# Computed Swaps in a Minibinder against CheD 2

The target is CheD 2 from Geobacter, a probable chemoreceptor glutamine deamidase.

Target sequence: MSKIISVGISEHKVASDPVVLVTYGLGSCVGIALYDPEVRIGGLAHTLLPAPVREVQGAERTAKFTCWAVDLMVEELLKCGCAPERLVAKLAGGATMFEPQYRSAHGGIGERNVAAAREALERSGIPLVAEDTGGDYGRSLEFNTATGIIMVRALQQPIKQL

Starting binder, 72 residues: MSEEEKEEINLTAFNDIVQIIAYLEDEIGFTEEDLEEIFDKVKEDNPKTPKEFLEKLLKHGEDLYREKYDNR

Predicted starting complex, target first:
Amino acid sequence: MSKIISVGISEHKVASDPVVLVTYGLGSCVGIALYDPEVRIGGLAHTLLPAPVREVQGAERTAKFTCWAVDLMVEELLKCGCAPERLVAKLAGGATMFEPQYRSAHGGIGERNVAAAREALERSGIPLVAEDTGGDYGRSLEFNTATGIIMVRALQQPIKQL
Amino acid sequence: MSEEEKEEINLTAFNDIVQIIAYLEDEIGFTEEDLEEIFDKVKEDNPKTPKEFLEKLLKHGEDLYREKYDNR
């Protein structure tokens, strides 16, 4: 019987078969999944912002920032026995739900989060093998570590499998 | 609209509120006093749903930003 573990805002969790990692309410936030299919261990993060723009003093790093989330998950996955060359990534979220227009010359928060995720994955050498990003609707994810499959649910959208 | 649809919209709006507050604090650099000023104005607008709260938060956040950074 599968165990379900929820990943909240600014969090990441690492788990293995038969755990299902879930996260809800991805608007312009992104959900990042990393998976090693050989050992069936994966991680899921629910981030808020692309990267810190101010100096962060003494604070513990969390998945609040997309660039930190990837690094944190990789570190933990390697400690759990994953191989870096086997990791694959899947990405979802980054919608434009609301338009905060506070001098945004670089696009909205959702677009910036997706870009930050791509950059972090490229920097880590992890291929992005599936994604469901952008749009104007919220998403929820169910990431099954037994299979590596992500079920994406969204209001008035067909269920997607990544 | 069904109850499930309303619940999903409200949950997403709640998460967006958390994200915008983080954006105002960490990227824009608003202080606790700035955020309190914004929240007081949002409360005066008496929003009835998380989505309405988010809309007012964005409006008042933008107004304060322009006051502080576009002011001559």
């Amino acid at each position: 019987m599968s165990k379900i573990i929820s990943v909240g805002i600014s969090e990441h969790k690492v788990a293995s078969d038969p755990v299902v990692l879930v996260t809800y309410g991805l608007g312009s936030c992104v959900g990042i999944a990393l998976y090693d299919p050989e050992v069936r261990i994966g991680g899921l993060a629910h981030t808020l912002l692309p990267a810190p723009v101010r100096e962060v003093q003494g604070a513990e790093r969390t998945a609040k920032f997309t660039c930190w989330a990837v690094d944190l998950m990789v570190e933990e996955l390697l400690k759990c026995g994953c191989a870096p060359e086997r990791l694959v990534a899947k990405l979802a979220g980054g919608a434009t739900m609301f338009e905060p227009q506070y001098r945004s010359a670089h696009g909205g928060i959702g677009e910036r989060n997706v870009a930050a995720a791509r950059e972090a994955l490229e920097r880590s050498g992890i291929p992005l093998v599936a994604e469901d990003t952008g749009g104007d609707y919220g998403r929820s994810l169910e990431f099954n570590t037994a299979t590596g499959i992500i079920m994406v649910r969204a209001l008035q959208q067909p269920i997607k499998q990544l | 609209m069904s109850e499930e649809e309303k619940e999903e919209i409200n949950l997403t709006a709640f998460n967006d509120i958390v994200q915008i507050i983080a954006y105002l604090e960490d990227e824009i650099g608003f202080t606790e006093e700035d955020l309190e000023e914004i929240f007081d104005k949002v409360k005066e607008d008496n929003p009835k749903t998380p989505k309405e709260f988010l809309e007012k938060l964005l409006k008042h956040g933008e107004d304060l930003y322009r006051e502080k950074y576009d002011n001559r």

Every structure and every outcome below is inferred by computation; nothing here has been measured at the bench.

1. Trial 1 applies p.Thr12Ser + p.Gly61Val to the starting design, which is the first incumbent. The pair is predicted to be strongly deleterious, and the incumbent stays. Thr12, on the binder's helix 1, lies lightly against the target's Gly25, Gly27, Met97 and Gly138; Gly61, on helix 3, just reaches the target's Tyr102. With both swaps in place the model finds no clear docked arrangement, so there are no new contacts to compare. Valine's added bulk beside Tyr102 may be part of the problem, but the two swaps are not separated.

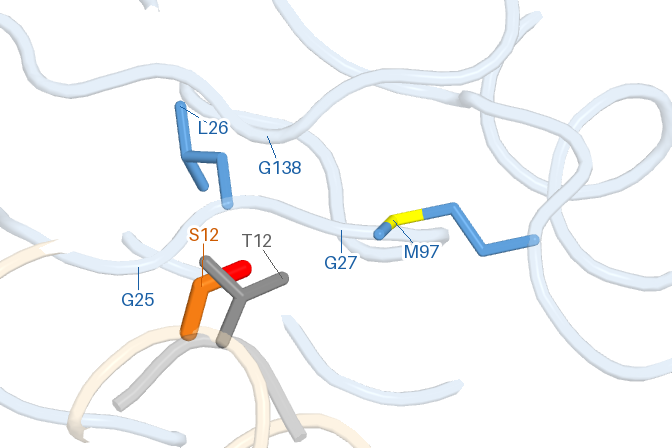
Close-up of p.Thr12Ser, with the old side chain in gray, the new one in orange and target residues including Gly25, Met97 and Gly138 in blue. Here and below, any dashes link polar atoms that lie close in one sampled model; the description keeps to bonds found in a majority of the models.

2. Trial 2 tests p.Glu8Met + p.Asp63Glu. Predicted affinity falls by a wide margin, and neither swap is kept. Binder Glu8, near the start of helix 1, makes only a glancing contact with Leu155 in a target loop, while Asp63, on helix 3, has no lasting contact with the target. The changed binder has no dependable predicted placement. Such slight contacts do not explain so large a loss.

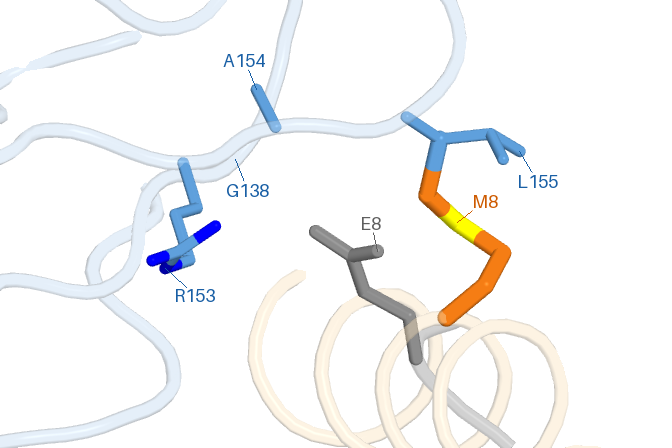
Close-up of p.Glu8Met, with the target's Gly138, Arg153, Ala154 and Leu155.

3. Trial 3 combines p.Gln19Thr + p.Asp26Glu, both on helix 1. The pair is predicted to be beneficial, and both swaps enter the incumbent. Gln19 packs against the target's Ser28, Cys29 and Leu48 and hydrogen-bonds to the Leu48 backbone; Thr19 gives up that bond and rests on Leu48 and Ile109. Asp26 forms a salt bridge with the target's Lys64, which Glu26 keeps while adding contacts with Leu49 and Phe65. The longer acidic side chain may be what allows this wider contact. Nearby, binder Asp16 gains hydrogen bonds to Ser28, although the trial cannot credit either swap alone.

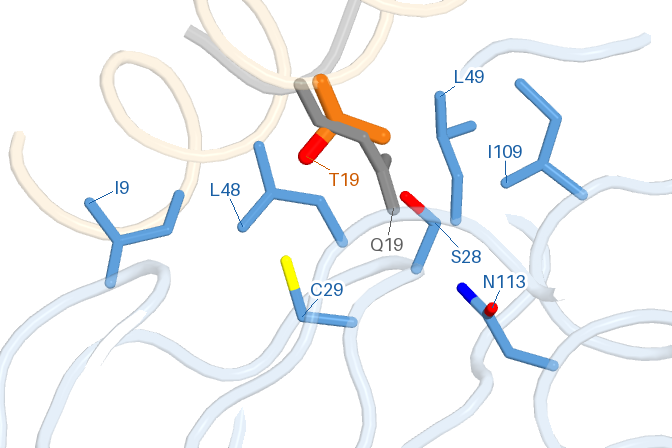
Close-up of p.Gln19Thr, with target residues including Ser28, Cys29, Leu48 and Ile109.

4. Trial 4 makes p.Thr12Ser + p.Asp16Asn on the new incumbent. The result is a predicted loss, so both positions revert. Ser12 has a weaker hold on the target's Gly25 than Thr12 does. Asp16 hydrogen-bonds to both the backbone and the side chain of Ser28 and packs on Met97 and Phe98; Asn16 retains only the backbone bond. Losing the acid's negative charge may weaken its grip on Ser28, but the serine swap could contribute too.

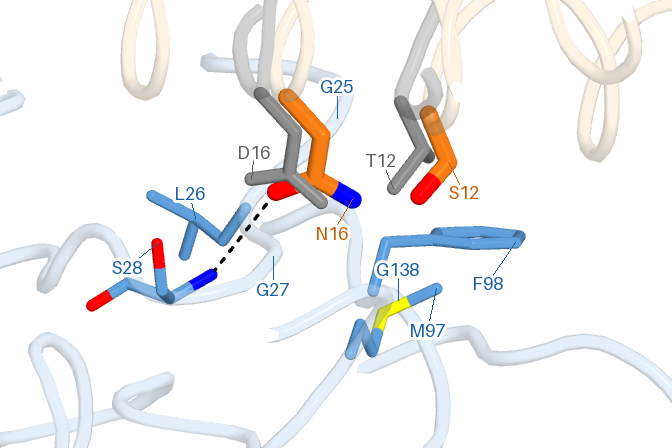
Close-up of p.Thr12Ser + p.Asp16Asn, with target residues including Gly25, Ser28, Met97 and Phe98.

5. Trial 5 makes one swap, p.Asn15Ser, in the middle of helix 1. It is expected to enhance affinity, and Ser15 joins the incumbent. Asn15 packs on the target's Ile9 and hydrogen-bonds to the backbones of Tyr24 and Gly25. Ser15 keeps the Gly25 bond and packs there, but loses the other two contacts. In exchange, binder Thr12 meets Gly138, Phe14 meets Ile9 and Val18 meets Leu48. A smaller polar side chain may let its neighbors sit closer, which would outweigh the lost bond and the loss of Glu26's salt bridge with Lys64.

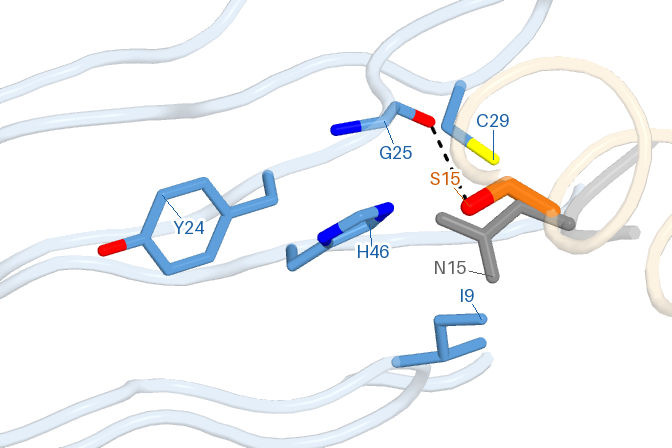
Close-up of p.Asn15Ser, with target residues including Ile9, Tyr24 and Gly25.

6. Trial 6 pairs p.Thr12Val + p.Asp16Glu. The prediction is neutral, and the incumbent is unchanged. Val12 trades Thr12's contact with the target's Met97 for one with Gly25 and keeps Gly138. Glu16 preserves both of Asp16's hydrogen bonds to Ser28 and also touches Gly27 and Phe98. Elsewhere, binder Glu26 lets go of Pro52 and Val53 in a target loop. These gains and losses may simply cancel.

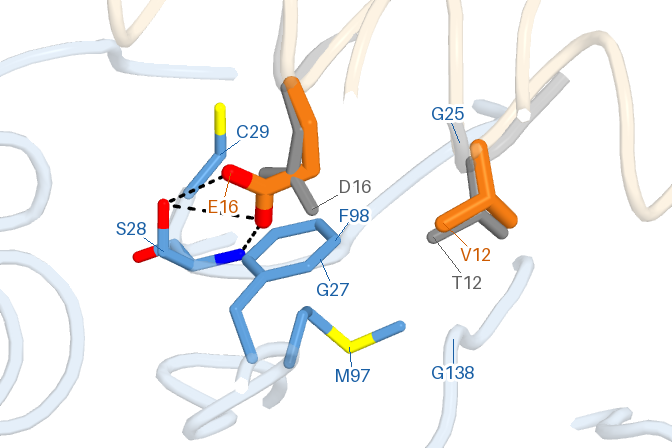
Close-up of p.Thr12Val + p.Asp16Glu, with target residues including Gly25, Ser28, Met97, Phe98 and Gly138.

7. Trial 7 introduces p.Ile20Val + p.Glu27Gly on helix 1. Predicted affinity drops sharply, and the incumbent stands. Ile20 packs on the target's Pro100. Glu27 packs on Val53 and forms a salt bridge with Arg112, while its own backbone bonds to Arg103. No stable docking emerges after the swaps. Glycine has no side chain with which to pair with Arg112, a likely contributor, though the change at position 20 is not ruled out.

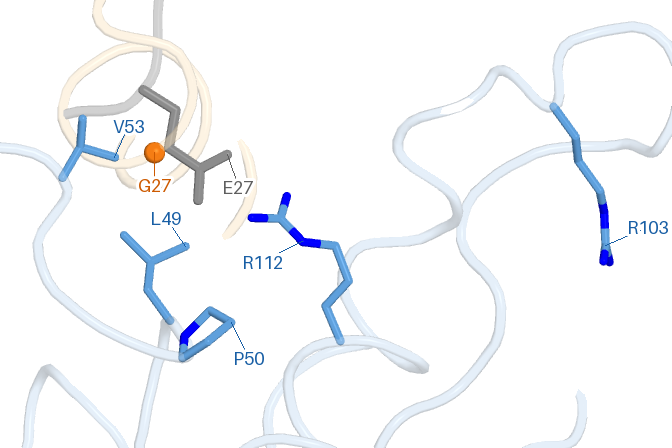
Close-up of p.Glu27Gly, with target residues including Val53, Arg103 and Arg112.

8. Trial 8 tries p.Glu8Phe + p.Leu24Tyr. The pair is predicted to be about neutral, and neither swap is adopted. Phe8 turns Glu8's light touch into firm packing against the target's Gly138, Arg139, Arg153, Ala154 and Leu155. Farther along helix 1, Leu24 packs on Tyr102, and its tyrosine replacement has no lasting contact. A gain at one end of the helix may be offset by a loss toward the other.

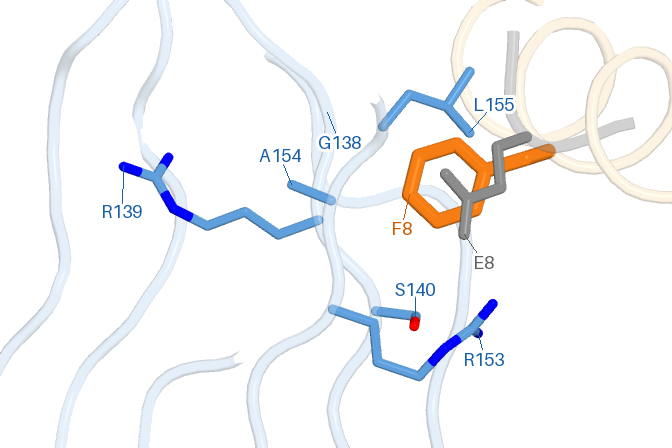
Close-up of p.Glu8Phe, with target residues including Arg139, Arg153, Ala154 and Leu155.

9. Trial 9 carries p.Glu27Gln + p.Leu54Met. A large predicted loss follows, and both swaps are dropped. Gln27 still packs on the target's Val53 and gains a hydrogen bond to the Ala51 backbone, but the salt bridge to Arg112 is gone. Position 54, on helix 3, makes no steady contact before or after. Glutamine is close to glutamate in size but carries no charge, so the missing charge pair is a plausible cause, though the methionine swap leaves some doubt.

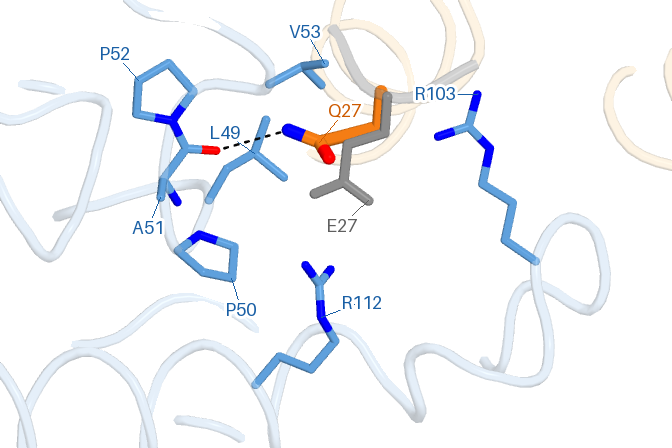
Close-up of p.Glu27Gln, with target residues including Ala51, Val53, Arg103 and Arg112.

10. Trial 10 changes neighboring helix 1 residues, p.Ala22Gln + p.Tyr23Asn. The combination is predicted to be highly deleterious, leaving the incumbent as it was. Ala22 packs on the target's Leu49, and Tyr23 on Pro100 and Ile109. The altered binder yields no trustworthy docked model. Both new side chains are polar where the old ones meet largely nonpolar residues, which may explain the fall without showing which swap matters more.

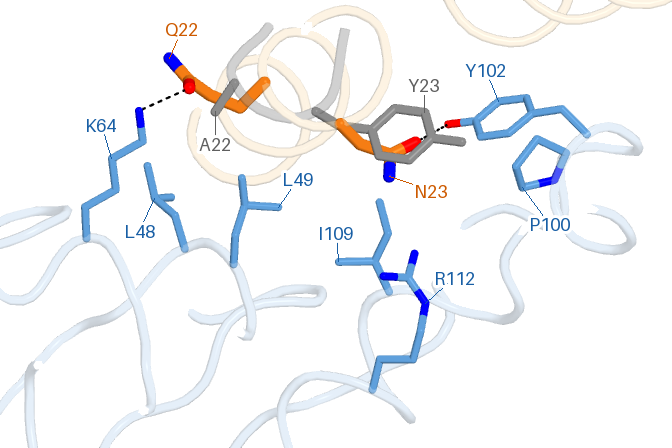
Close-up of p.Ala22Gln + p.Tyr23Asn, with target residues including Leu49, Pro100 and Ile109.

11. Trial 11 sets p.Ser15Leu + p.Ile28Glu on helix 1. The expected effect is a severe reduction in affinity, and the incumbent remains. Ser15 hydrogen-bonds to the target's Gly25 backbone and packs there; Ile28 packs on Tyr102 and Arg103. After the change, the predicted binding arrangement becomes unreliable. Leucine cannot make the side-chain hydrogen bond that serine makes, one possible reason, but the trial does not separate it from the new charge at position 28.

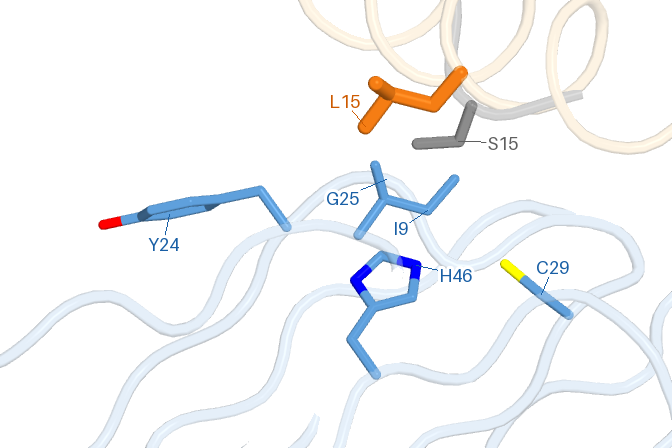
Close-up of p.Ser15Leu, with target residues including Ile9, Tyr24 and Gly25.

12. Trial 12 joins p.Ile20Glu on helix 1 + p.Tyr65Leu on helix 3. Predicted affinity is essentially unchanged, so the incumbent is retained. Ile20's packing on the target's Pro100 gives way to a salt bridge between Glu20 and Arg103. Leu65 continues to pack on Tyr102, as Tyr65 does. The new charge pair may compensate for the lost nonpolar contact.

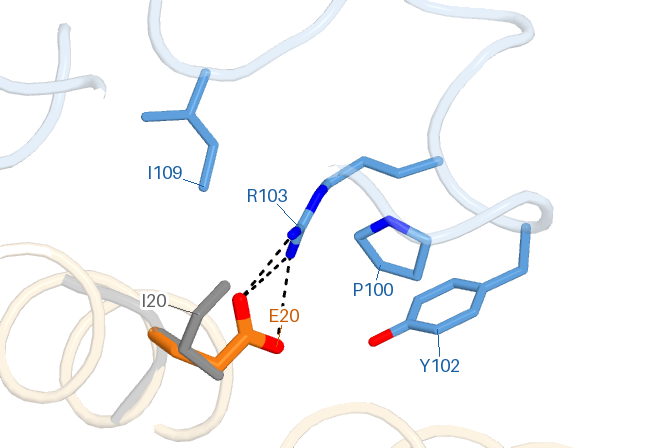
Close-up of p.Ile20Glu, with the target's Pro100, Tyr102, Arg103 and Ile109.

13. Trial 13 brings in p.Leu24Ile + p.Tyr65His. The pair is predicted to cause a large loss, and neither swap survives. Leu24 and Tyr65 both pack on the target's Tyr102, and neither replacement makes lasting contact. Thr19 also loses Ile109, and Leu58 loses Phe98. Reduced nonpolar cover over Tyr102 may contribute, but the separate effects are unknown.

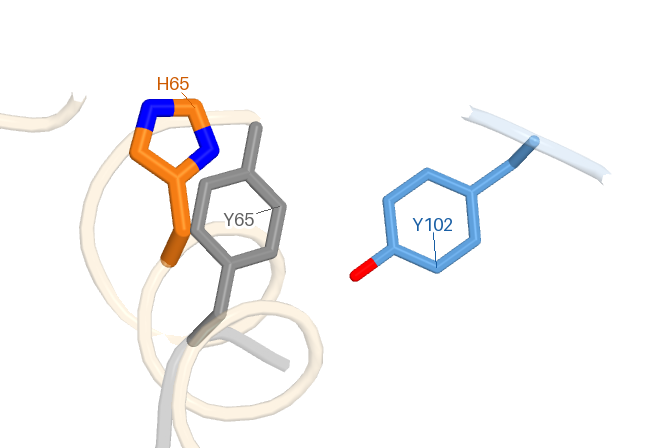
Close-up of p.Tyr65His, with the target's Tyr102.

14. Trial 14 applies p.Tyr23Arg + p.Glu26Phe on helix 1. It is predicted to be markedly deleterious, and the incumbent holds. Tyr23 packs on the target's Pro100 and Ile109. Glu26 packs on Leu49, Pro52, Val53 and Phe65 and hydrogen-bonds to the Val53 backbone. Neither set of contacts can be traced afterwards, because the model loses a consistent docking position. Phenylalanine cannot replace Glu26's side-chain hydrogen bond, but arginine at position 23 may be equally important.

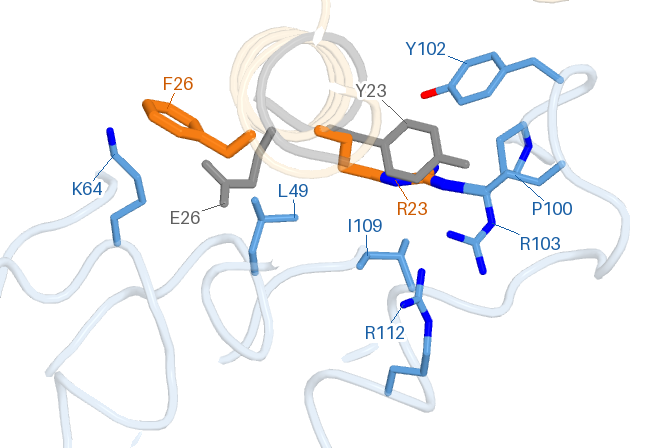
Close-up of p.Tyr23Arg + p.Glu26Phe, with target residues including Leu49, Lys64, Pro100 and Ile109.

15. Trial 15 makes the single swap p.Glu37Lys on helix 2. The outcome is predicted to be neutral, and Glu37 stays. Neither side chain makes steady contact with the target, so even a reversal of charge has little apparent effect. In this model, binder Glu26 trades its contacts with Pro52 and Val53 for a salt bridge with Lys64, which suggests that either arrangement can serve.

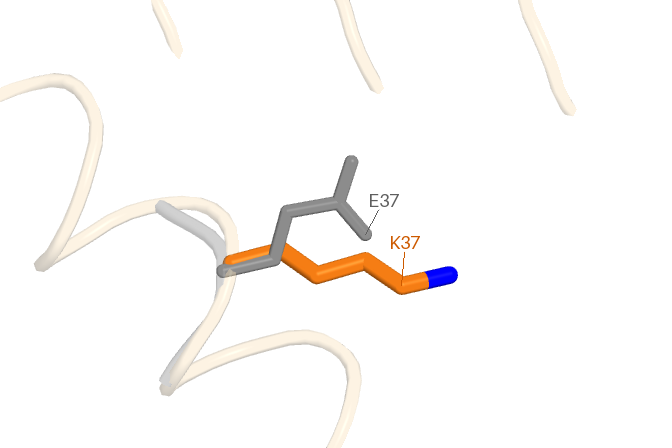
Close-up of p.Glu37Lys, with no target residue close enough to be drawn.

16. Trial 16 tests p.Leu11Ile + p.Leu58Phe. Affinity is expected to fall substantially, and both leucines remain. Ile11, on helix 1, still packs on the target's Tyr24. On helix 3, Leu58 packs on Phe98, whereas Phe58 moves to Pro100. The larger aromatic ring may fit poorly beside Phe98, but these modest contact changes do not fully account for the size of the loss.

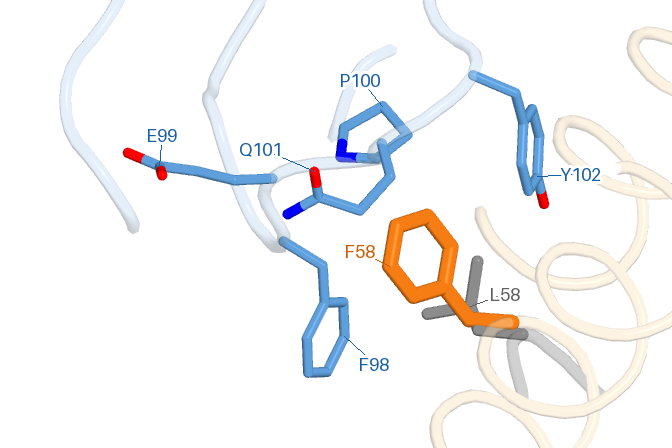
Close-up of p.Leu58Phe, with target residues including Phe98, Pro100 and Tyr102.

17. Trial 17 isolates p.Tyr23Val on helix 1. This swap alone is predicted to be strongly deleterious, and Tyr23 is kept. Val23 still packs on the target's Ile109 and exchanges Pro100 for Tyr102. Glu26 shifts from Pro52 and Val53 to a salt bridge with Lys64, but the same shift accompanies a neutral result in trial 15, so it is unlikely to be the cause. The loss of tyrosine's broad aromatic surface is a more plausible one.

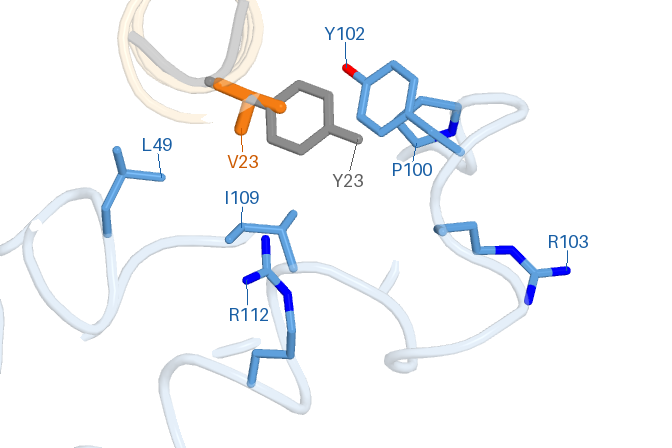
Close-up of p.Tyr23Val, with target residues including Pro100, Tyr102 and Ile109.

18. Trial 18 combines p.Thr12Ser + p.Glu26Leu. Another steep predicted loss results, and the incumbent is untouched. Ser12 has only faint contact where Thr12 packs on the target's Met97 and Gly138. Leu26 holds on to Leu49 and Phe65 but loses Pro52, Val53 and the side-chain hydrogen bond to the Val53 backbone. Leucine offers neither charge nor hydrogen bonding at this position, a likely handicap, although the serine swap may add to it.

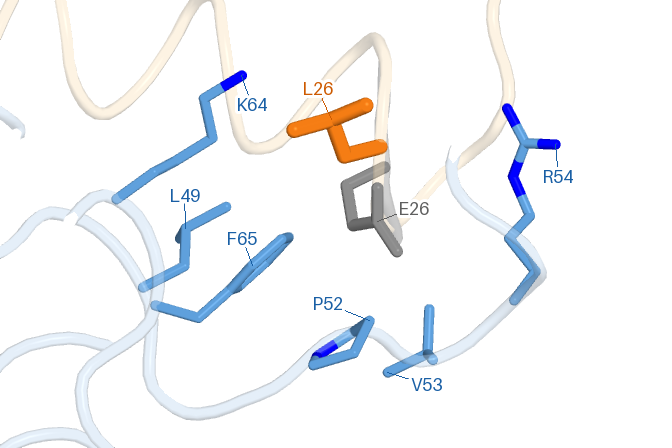
Close-up of p.Glu26Leu, with target residues including Leu49, Pro52, Val53 and Phe65.

19. Trial 19 unites p.Glu8Phe + p.Asp16Glu on helix 1. The pair is a predicted gain, and both swaps enter the incumbent. Phe8 packs across the target's Gly138, Arg139, Arg153, Ala154 and Leu155, where Glu8 barely makes contact. Glu16 keeps Asp16's two hydrogen bonds to Ser28 and its packing on Met97, and adds Phe98. More nonpolar contact with no loss of the acidic group may explain the gain. Each swap appears earlier in a neutral pair with a different partner, so neither can be given the credit alone.

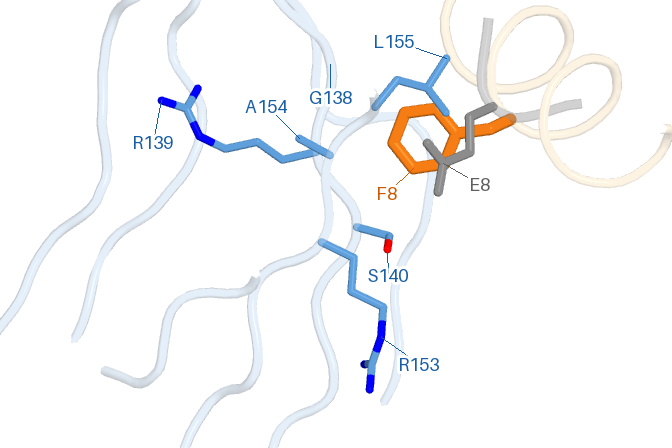
Close-up of p.Glu8Phe, with target residues including Arg139, Arg153, Ala154 and Leu155.

The design from trial 19 is the overall best, with a large predicted gain over the starting binder. It carries p.Glu8Phe + p.Asn15Ser + p.Asp16Glu + p.Gln19Thr + p.Asp26Glu.

Final binder: MSEEEKEFINLTAFSEIVTIIAYLEEEIGFTEEDLEEIFDKVKEDNPKTPKEFLEKLLKHGEDLYREKYDNR

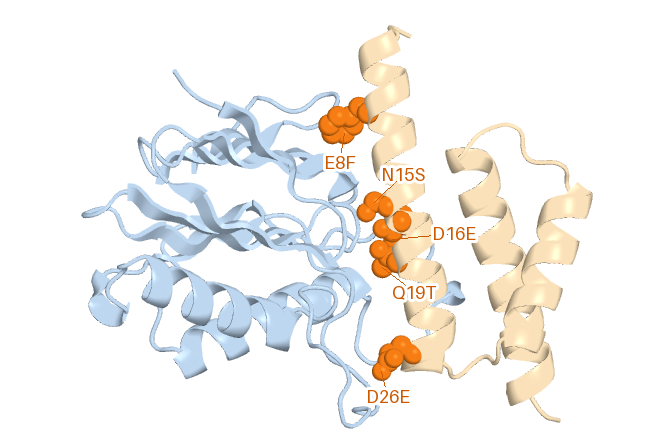
The whole final complex, with the target in pale blue, the binder in pale orange and the side chains that differ from the start shown as orange spheres.

**What this target wants from a binder**

The predictions favor a helix 1 that carries most of the interface, supported by helix 3. Tyr23 is the clearest requirement: valine alone is costly, and both asparagine and arginine appear in losing pairs. A broad aromatic side chain is favored there, against the target's Pro100 and Ile109. Position 15 favors a small side chain that can hydrogen-bond to the Gly25 backbone; serine is a gain on its own, while leucine occurs in a losing pair.

Acidic side chains are favored at three positions, with less certainty because their tests are paired. Position 16 suits an acid facing Ser28, with glutamate at least tolerated and asparagine doubtful. Position 26 favors glutamate, near Lys64 and the Val53 backbone, over phenylalanine or leucine. Position 27 favors glutamate opposite Arg112; glycine and glutamine both accompany large losses.

At position 8, phenylalanine makes good use of the surface around Arg153 and Leu155, but methionine appears in a losing pair, so a nonpolar side chain is not enough by itself to predict success. Position 20 tolerates glutamate near Arg103. On helix 3, leucine is the safer choice at position 58, and position 65 accepts tyrosine or leucine, with histidine suspect.

The predictions advise against polar replacements at Ala22 and Tyr23, loss of charge at Glu27, and serine at position 12, which appears only in losing pairs. Position 37, away from the target, has little influence.